# Swaps in an antibody Fv against an elongation factor-like protein

The target is a translation elongation factor-like protein from unclassified Candidatus Micrarchaeota, possibly a single domain of it.

Target sequence: MEKTEVGKVFNYFAKIGVAAINLTGDLKAGNRIYVESSEPFEQTVESMQIEHETVREAKAGDGIGMKMAKPCHKGNRIYKIVE

Starting Fv, numbered sequentially along each chain: VH: EVQLQQSGPELVKPGASVKMSCKASGYTETSIYIHWVKQKPGQGLEWIGYINLNRGYTKYNEKFKGKATLTSDKSSSTAYMELSSLTSEDSAVYYCARLSYEIYWGQGTLVTVSA VL: DIVMTQSPATLSVTPGDRVSLSCRASQSVGDALHWYRQKSHESPRLLIKYVDELESGIPSRFSGSGSGSDFTLSINSVEPEDVGVYYCQNVQYGRTTFGSGTKLEIK

Predicted starting complex, target first:
Amino acid sequence: MEKTEVGKVFNYFAKIGVAAINLTGDLKAGNRIYVESSEPFEQTVESMQIEHETVREAKAGDGIGMKMAKPCHKGNRIYKIVE
Amino acid sequence: EVQLQQSGPELVKPGASVKMSCKASGYTETSIYIHWVKQKPGQGLEWIGYINLNRGYTKYNEKFKGKATLTSDKSSSTAYMELSSLTSEDSAVYYCARLSYEIYWGQGTLVTVSA
Amino acid sequence: DIVMTQSPATLSVTPGDRVSLSCRASQSVGDALHWYRQKSHESPRLLIKYVDELESGIPSRFSGSGSGSDFTLSINSVEPEDVGVYYCQNVQYGRTTFGSGTKLEIK
Repeated sequence: MEKTEVGKVFNYFAKIGVAAINLTGDLKAGNRIYVESSEPFEQTVESMQIEHETVREAKAGDGIGMKMAKPCHKGNRIYKIVE
Repeated sequence: EVQLQQSGPELVKPGASVKMSCKASGYTETSIYIHWVKQKPGQGLEWIGYINLNRGYTKYNEKFKGKATLTSDKSSSTAYMELSSLTSEDSAVYYCARLSYEIYWGQGTLVTVSA
Repeated sequence: DIVMTQSPATLSVTPGDRVSLSCRASQSVGDALHWYRQKSHESPRLLIKYVDELESGIPSRFSGSGSGSDFTLSINSVEPEDVGVYYCQNVQYGRTTFGSGTKLEIK
């Protein structure tokens, strides 16, 4: 599996299942990501939020919120899967 | 620990401009979005807008377009707000804050507009 | 824009009282609602996030409830240190709006 690091989790809100992520690469809705947590997983990016406003794409240098399929932690790396 | 340190109080004349600062320090997860909030004496909290410190992207409350200008210096992790054409209605405490996901407030900057 | 209306505007209580502060949104805000207390000459302090999640370091006498457009902050036994102005905040729709505030004071 080829992947490129695109971000790092800086907080996780378990009640609502949202990770706050600092991006170092671009993401779009529909991208596949790999989450390097203690129990690693993949998911599709369905939506992202910038300050609670839904966006379909975000760029390196953005902070975003993203609904996560499984829990994650501060410091977990996020990779975009190359298809 | 994350801190938002704001510049000191300002006493200014009507018609002038003032520029205040908000420095983010102690953060490891970056304070990417800095919000600004106005509070007139004895009154509630009014959202002005935010700036993305990395990209300089801004979003404003329509009420404050033309009054407030948000800028940033990425290298110093500092956000700035300039208020123009000051009137007595601009006399207030102005807070900078993180308001999403992690909540932190600066200590506030008092602006007094006096003839 | 969403208008956040708080009631009562002022609440005078005796220490030990149980109180409820109301926040109503002009349209649904889901669960994107926070509560703050602001003491005189201080910055606002987060009490409760996402309707009912108590912030670390906030006493358990504080609780939140509600959904959609009607929300309540409860204090089950008011202490003298609880005086201040309480604000609700909506962050939905890419904007933040604050409620009108409820001033809590001791008789």

All structures and outcomes here are computed predictions, and none has been measured in an experiment.

## Light-chain A32Y

Light-chain A32, in CDR-L1, has no stable contact with the target. The tyrosine variant ranks higher and becomes the incumbent. Its ring rests against target I16 and H52, probably filling space that alanine is too short to reach.

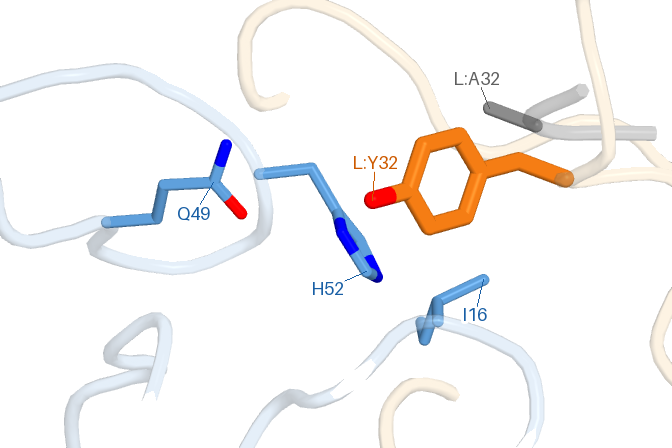
Light-chain A32Y near target I16, Q49 and H52, with the old side chain gray, the new one orange and target residues blue. The close-ups each come from a single predicted structure, whose polar contacts are dashed; the text goes by what most predictions agree on, which may be fewer bonds.

## Heavy-chain L53T

Heavy-chain L53, in CDR-H2, makes no lasting target contact. Threonine ranks higher and is carried forward, although it makes none either. The effect may be indirect, through CDR-H1: heavy-chain E29 gains a salt bridge to target K8, S31 meets target F10, and T30 replaces E29 in the backbone hydrogen bond to target N22, which heavy-chain I32 stops touching.

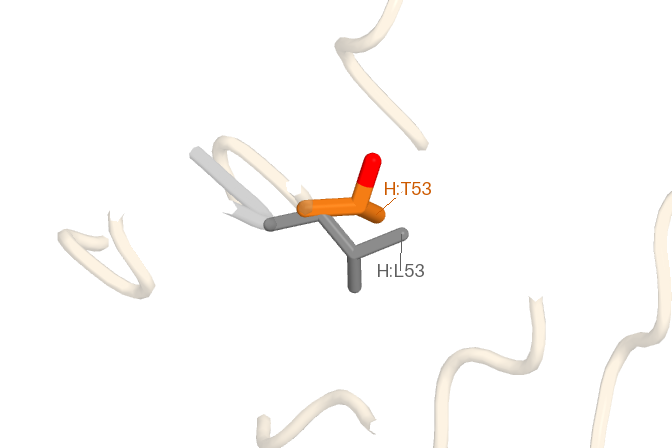
Heavy-chain L53T, with no target residue close enough to draw.

## Heavy-chain Y101R

In CDR-H3, heavy-chain Y101 lies against target F13, A20, H52 and G65, and its backbone hydrogen-bonds to target N11. Arginine ranks far lower, with no reliable placement on the target. A flexible, charged side chain is probably a poor substitute for a ring on this largely nonpolar patch.

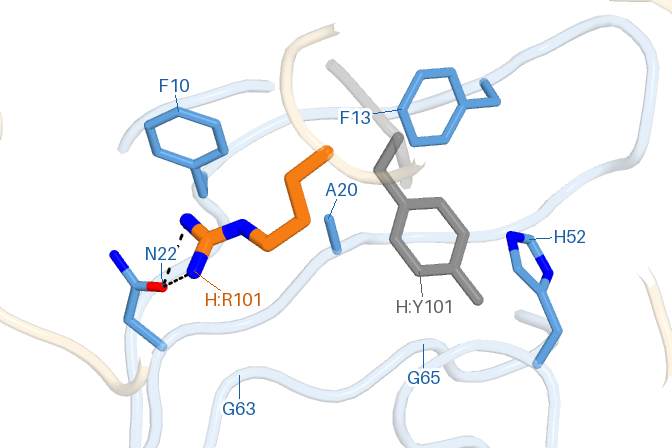
Heavy-chain Y101R among target F10, F13, A20, N22, H52, G63 and G65.

## Heavy-chain E29F

Heavy-chain E29 leans on target K8 and forms a salt bridge with it. The incumbent ranks higher than this variant and stays. Phenylalanine finds no stable partner, and heavy-chain T30, S31 and I32 also lose contacts. Removing the charge pair may loosen the loop.

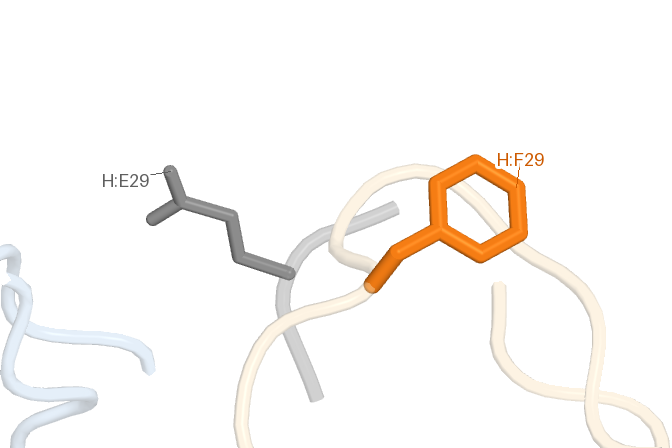
Heavy-chain E29F, with the old binder laid onto the new pose and no target residue near enough to draw.

## Heavy-chain N52T/E102Y and light-chain V91H

Heavy-chain N52 hydrogen-bonds to target D62 and the G61 backbone. Heavy-chain E102 touches target F10, and light-chain V91, in CDR-L3, touches target H52. Together the swaps rank far lower, leaving the complex uncertain. Lost hydrogen bonds or crowding by the new rings could be responsible, but their effects cannot be separated.

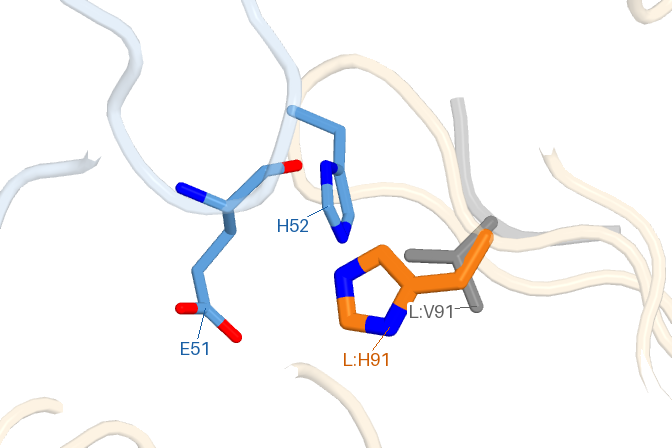
Light-chain V91H near target E51 and H52, with the variant laid onto the earlier design's pose.

## Heavy-chain R55I/Y57I and light-chain Y32F

Heavy-chain R55 runs along target K59, G61 and D62, pairing with the aspartate's charge. Heavy-chain Y57 grazes target I50 and D62, while light-chain Y32 now hydrogen-bonds to target Q49 and touches H52. This variant also ranks far lower and has no dependable docking arrangement. Every swap removes a polar group, so lost polar pairing is a plausible shared cause.

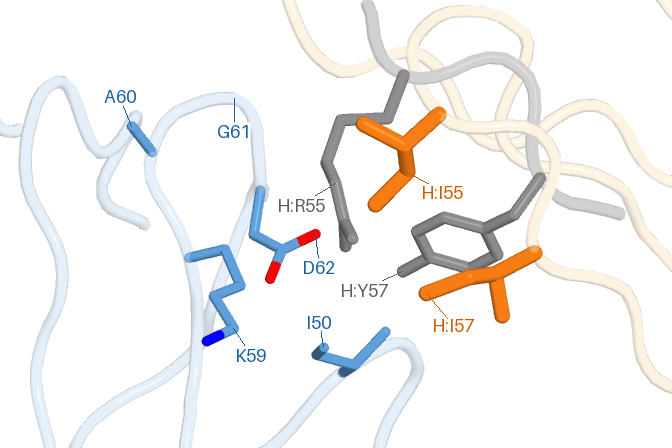
Heavy-chain R55I/Y57I beside target I50, K59, A60, G61 and D62.

## Heavy-chain T28E/S100K

Heavy-chain T28 has no stable partner, and S100, in CDR-H3, hydrogen-bonds to target E51. The pair ranks lower despite new contacts. E28 forms a salt bridge with target K74, and K100 lies along target E51 and H52, bonding to the E51 backbone. Heavy-chain Y101 gains contacts too, but E29, S31 and I32 lose some, perhaps outweighing the gains.

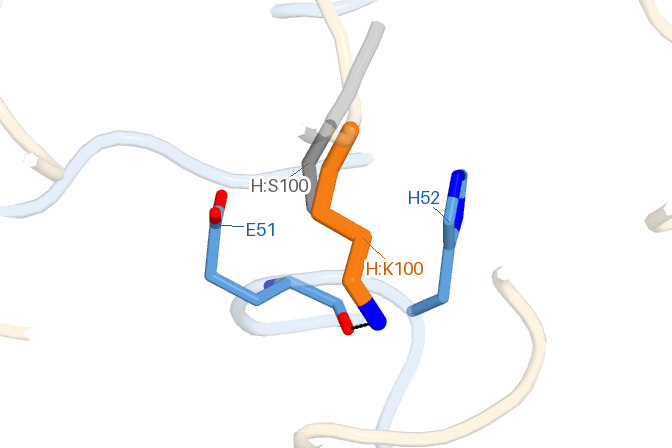
Heavy-chain S100K beside target E51 and H52.

## Heavy-chain S100G

This swap alone removes the heavy-chain serine side chain next to target E51. It ranks lower. Glycine only brushes target E51 and H52, and CDR-H1 again loses contacts while the light chain gains some at target F13 and K15. Both variants at this position suggest that a small hydroxyl suits E51.

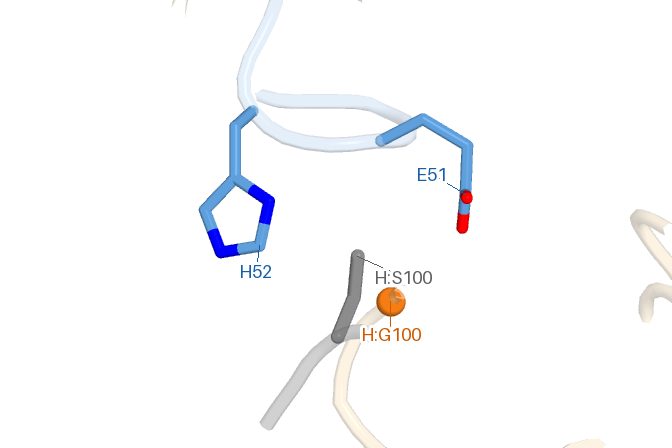
Heavy-chain S100G beside target E51 and H52.

## Heavy-chain R55Y/Y57R and light-chain Y50V

Heavy-chain R55 supplies the salt bridge to target D62, which Y57 only skims. Light-chain Y50, in CDR-L2, touches target I16. The combination ranks lower than the incumbent.

Heavy-chain Y55 rests on target A60 and G61 and bonds to the A60 backbone, while light-chain V50 meets target F13. Heavy-chain R57 takes over the salt bridge but sits near the positive target K59. That repulsion may contribute, as may lost CDR-H1 contacts.

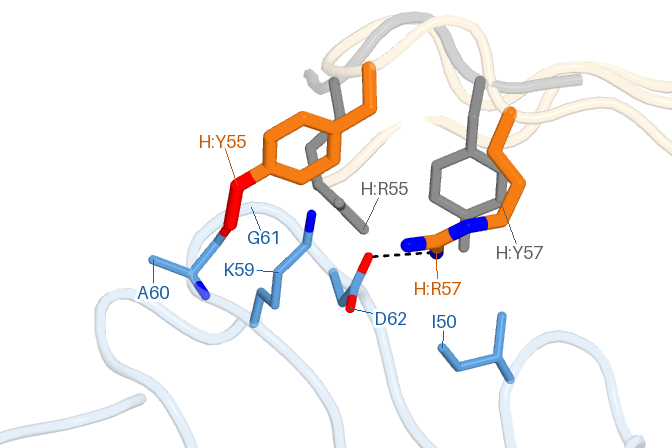
Heavy-chain R55Y/Y57R near target I50, K59, A60, G61 and D62.

## Heavy-chain Y50S

Heavy-chain Y50, in CDR-H2, presses against target E51. With serine the design ranks far lower, and its position on the target becomes uncertain. The large ring probably supports the site around E51 in a way serine cannot.

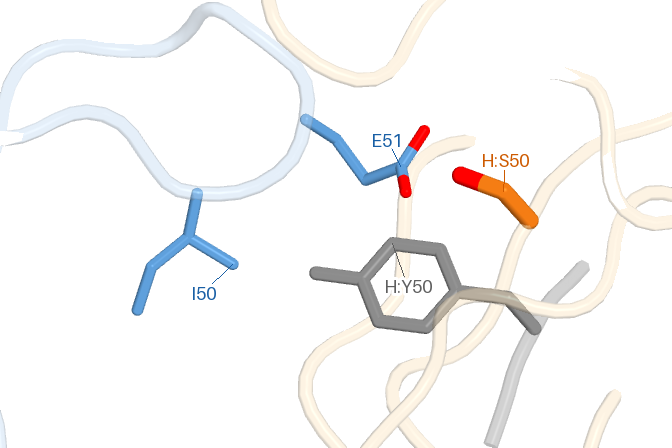
Heavy-chain Y50S near target I50 and E51.

## Heavy-chain S31R and light-chain Y32S

Heavy-chain S31 touches target F10, and light-chain Y32 engages target Q49 and H52. Swapping both ranks lower. R31 has no stable partner, S32 scarcely reaches target H52, and heavy-chain E29 and T30 lose their polar bonds. This fits the earlier benefit of the light-chain tyrosine, though either swap could contribute.

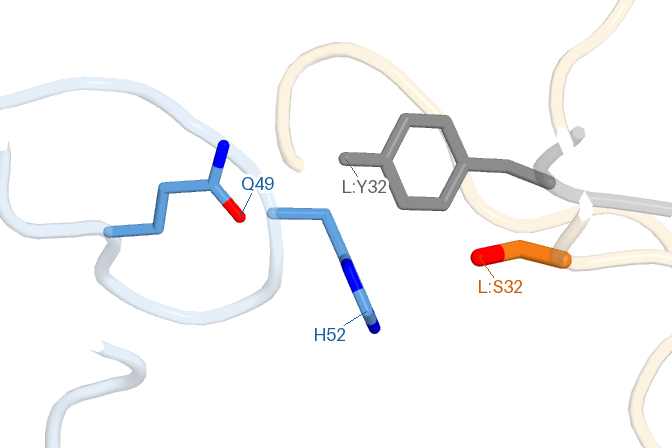
Light-chain Y32S near target Q49 and H52.

## Heavy-chain I32P and light-chain E53D

Heavy-chain I32 sits against target D62 and G63, while light-chain E53, in CDR-L2, has no lasting contact. A higher rank makes this variant the incumbent. P32 keeps only the G63 contact, and D53 has no stable partner, so contacts do not explain the gain. Proline may stiffen CDR-H1, but neither swap is tested alone.

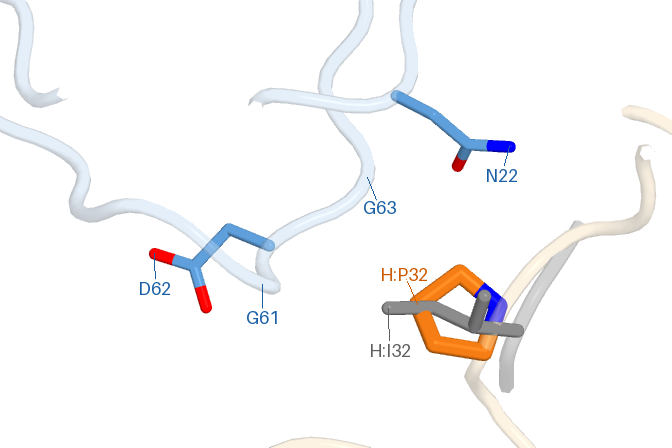
Heavy-chain I32P near target N22, G61, D62 and G63.

## Heavy-chain E102D

Heavy-chain E102 lies against target F10 in the incumbent. Aspartate ranks higher and is kept. It retains that contact, while heavy-chain Y57 gains a hydrogen bond to target D62 and light-chain framework K49 meets target F13. The shorter acid may let the Fv settle more closely.

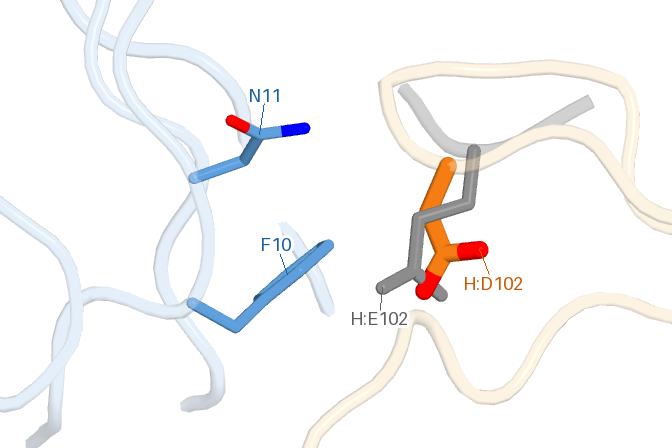
Heavy-chain E102D near target F10 and N11.

## Heavy-chain P32H

Heavy-chain P32 now touches target D62 and G63. Histidine ranks far lower and makes no stable contact. Heavy-chain S31 leaves target F10 and Y33 loses its hold on target G63, although the light chain gains contacts. Since isoleucine and proline both fit, this spot probably prefers an aliphatic side chain to a polar aromatic ring.

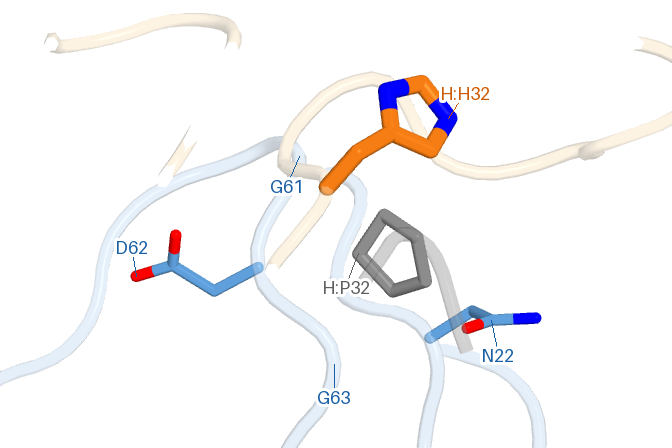
Heavy-chain P32H near target N22, G61, D62 and G63.

## Heavy-chain Y33F

Heavy-chain Y33 covers target I50, E51 and G63 and hydrogen-bonds to the G63 backbone. Removing its hydroxyl ranks lower. Phenylalanine touches the same residues but lacks the hydrogen bond, the likely reason for the drop.

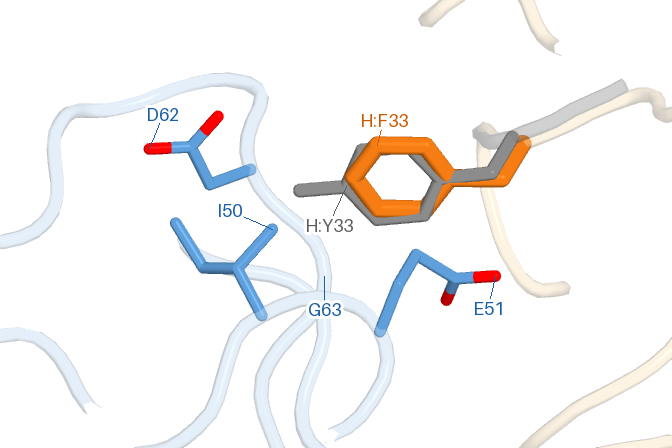
Heavy-chain Y33F among target I50, E51, D62 and G63.

## Light-chain G30E/D31K/Y93G

In light-chain CDR-L1, G30 has no stable contact and D31 grazes target I16. Light-chain Y93, in CDR-L3, shares a backbone-to-backbone hydrogen bond with target H52. The variant ranks higher and replaces the incumbent. E30 and K31 have no lasting partners, and G93 merely brushes target E53, so the contacts leave this gain unexplained.

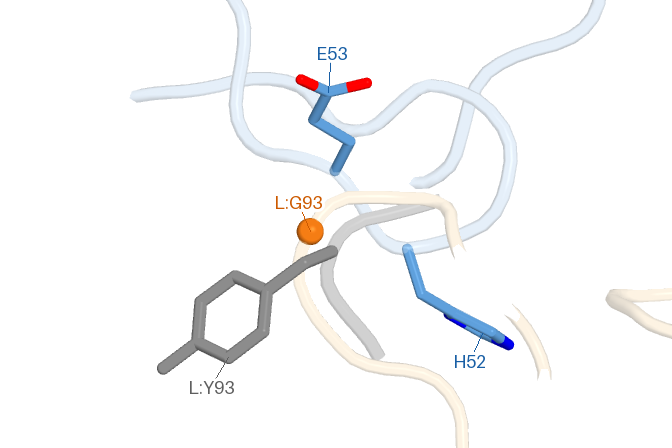
Light-chain Y93G near target H52 and E53.

## The resulting design

The best design carries heavy-chain I32P/L53T/E102D and light-chain G30E/D31K/A32Y/E53D/Y93G. It ranks far higher than the start, and its interface is predicted with confidence.

Final Fv: VH: EVQLQQSGPELVKPGASVKMSCKASGYTETSPYIHWVKQKPGQGLEWIGYINTNRGYTKYNEKFKGKATLTSDKSSSTAYMELSSLTSEDSAVYYCARLSYDIYWGQGTLVTVSA VL: DIVMTQSPATLSVTPGDRVSLSCRASQSVEKYLHWYRQKSHESPRLLIKYVDDLESGIPSRFSGSGSGSDFTLSINSVEPEDVGVYYCQNVQGGRTTFGSGTKLEIK

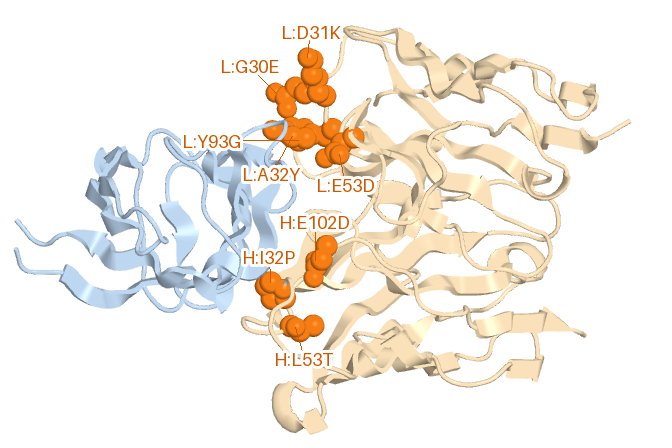
The whole final complex, with the target pale blue, the binder pale orange and side chains that differ from the start as orange spheres.

## What the target wants

The predictions favor aromatic rings at the core. Heavy-chain Y101 covers target F10, F13, A20 and H52, heavy-chain Y50 rests on target E51, and heavy-chain Y33 adds a hydroxyl for the target G63 backbone. Light-chain Y32 and Y50 flank target H52, reaching target Q49 and I16 respectively.

Around these rings, the modelled interface pairs the target's acids with donors and positive charges. Heavy-chain H35 and S100 meet target E51, heavy-chain N52, R55 and Y57 meet target D62, and heavy-chain K59 meets target E53. Of these positions, only S100 is tested alone.

At the edges, the heavy chain fares best with glutamate at 29 near target K8, proline at 32, threonine at 53 and aspartate at 102. The predictions argue against arginine at heavy-chain 101, histidine at 32, serine at 50 and removing the hydroxyl at 33 or 100. They also caution against adding contacts at the expense of CDR-H1, which loses some of its hold in many lower-ranking variants.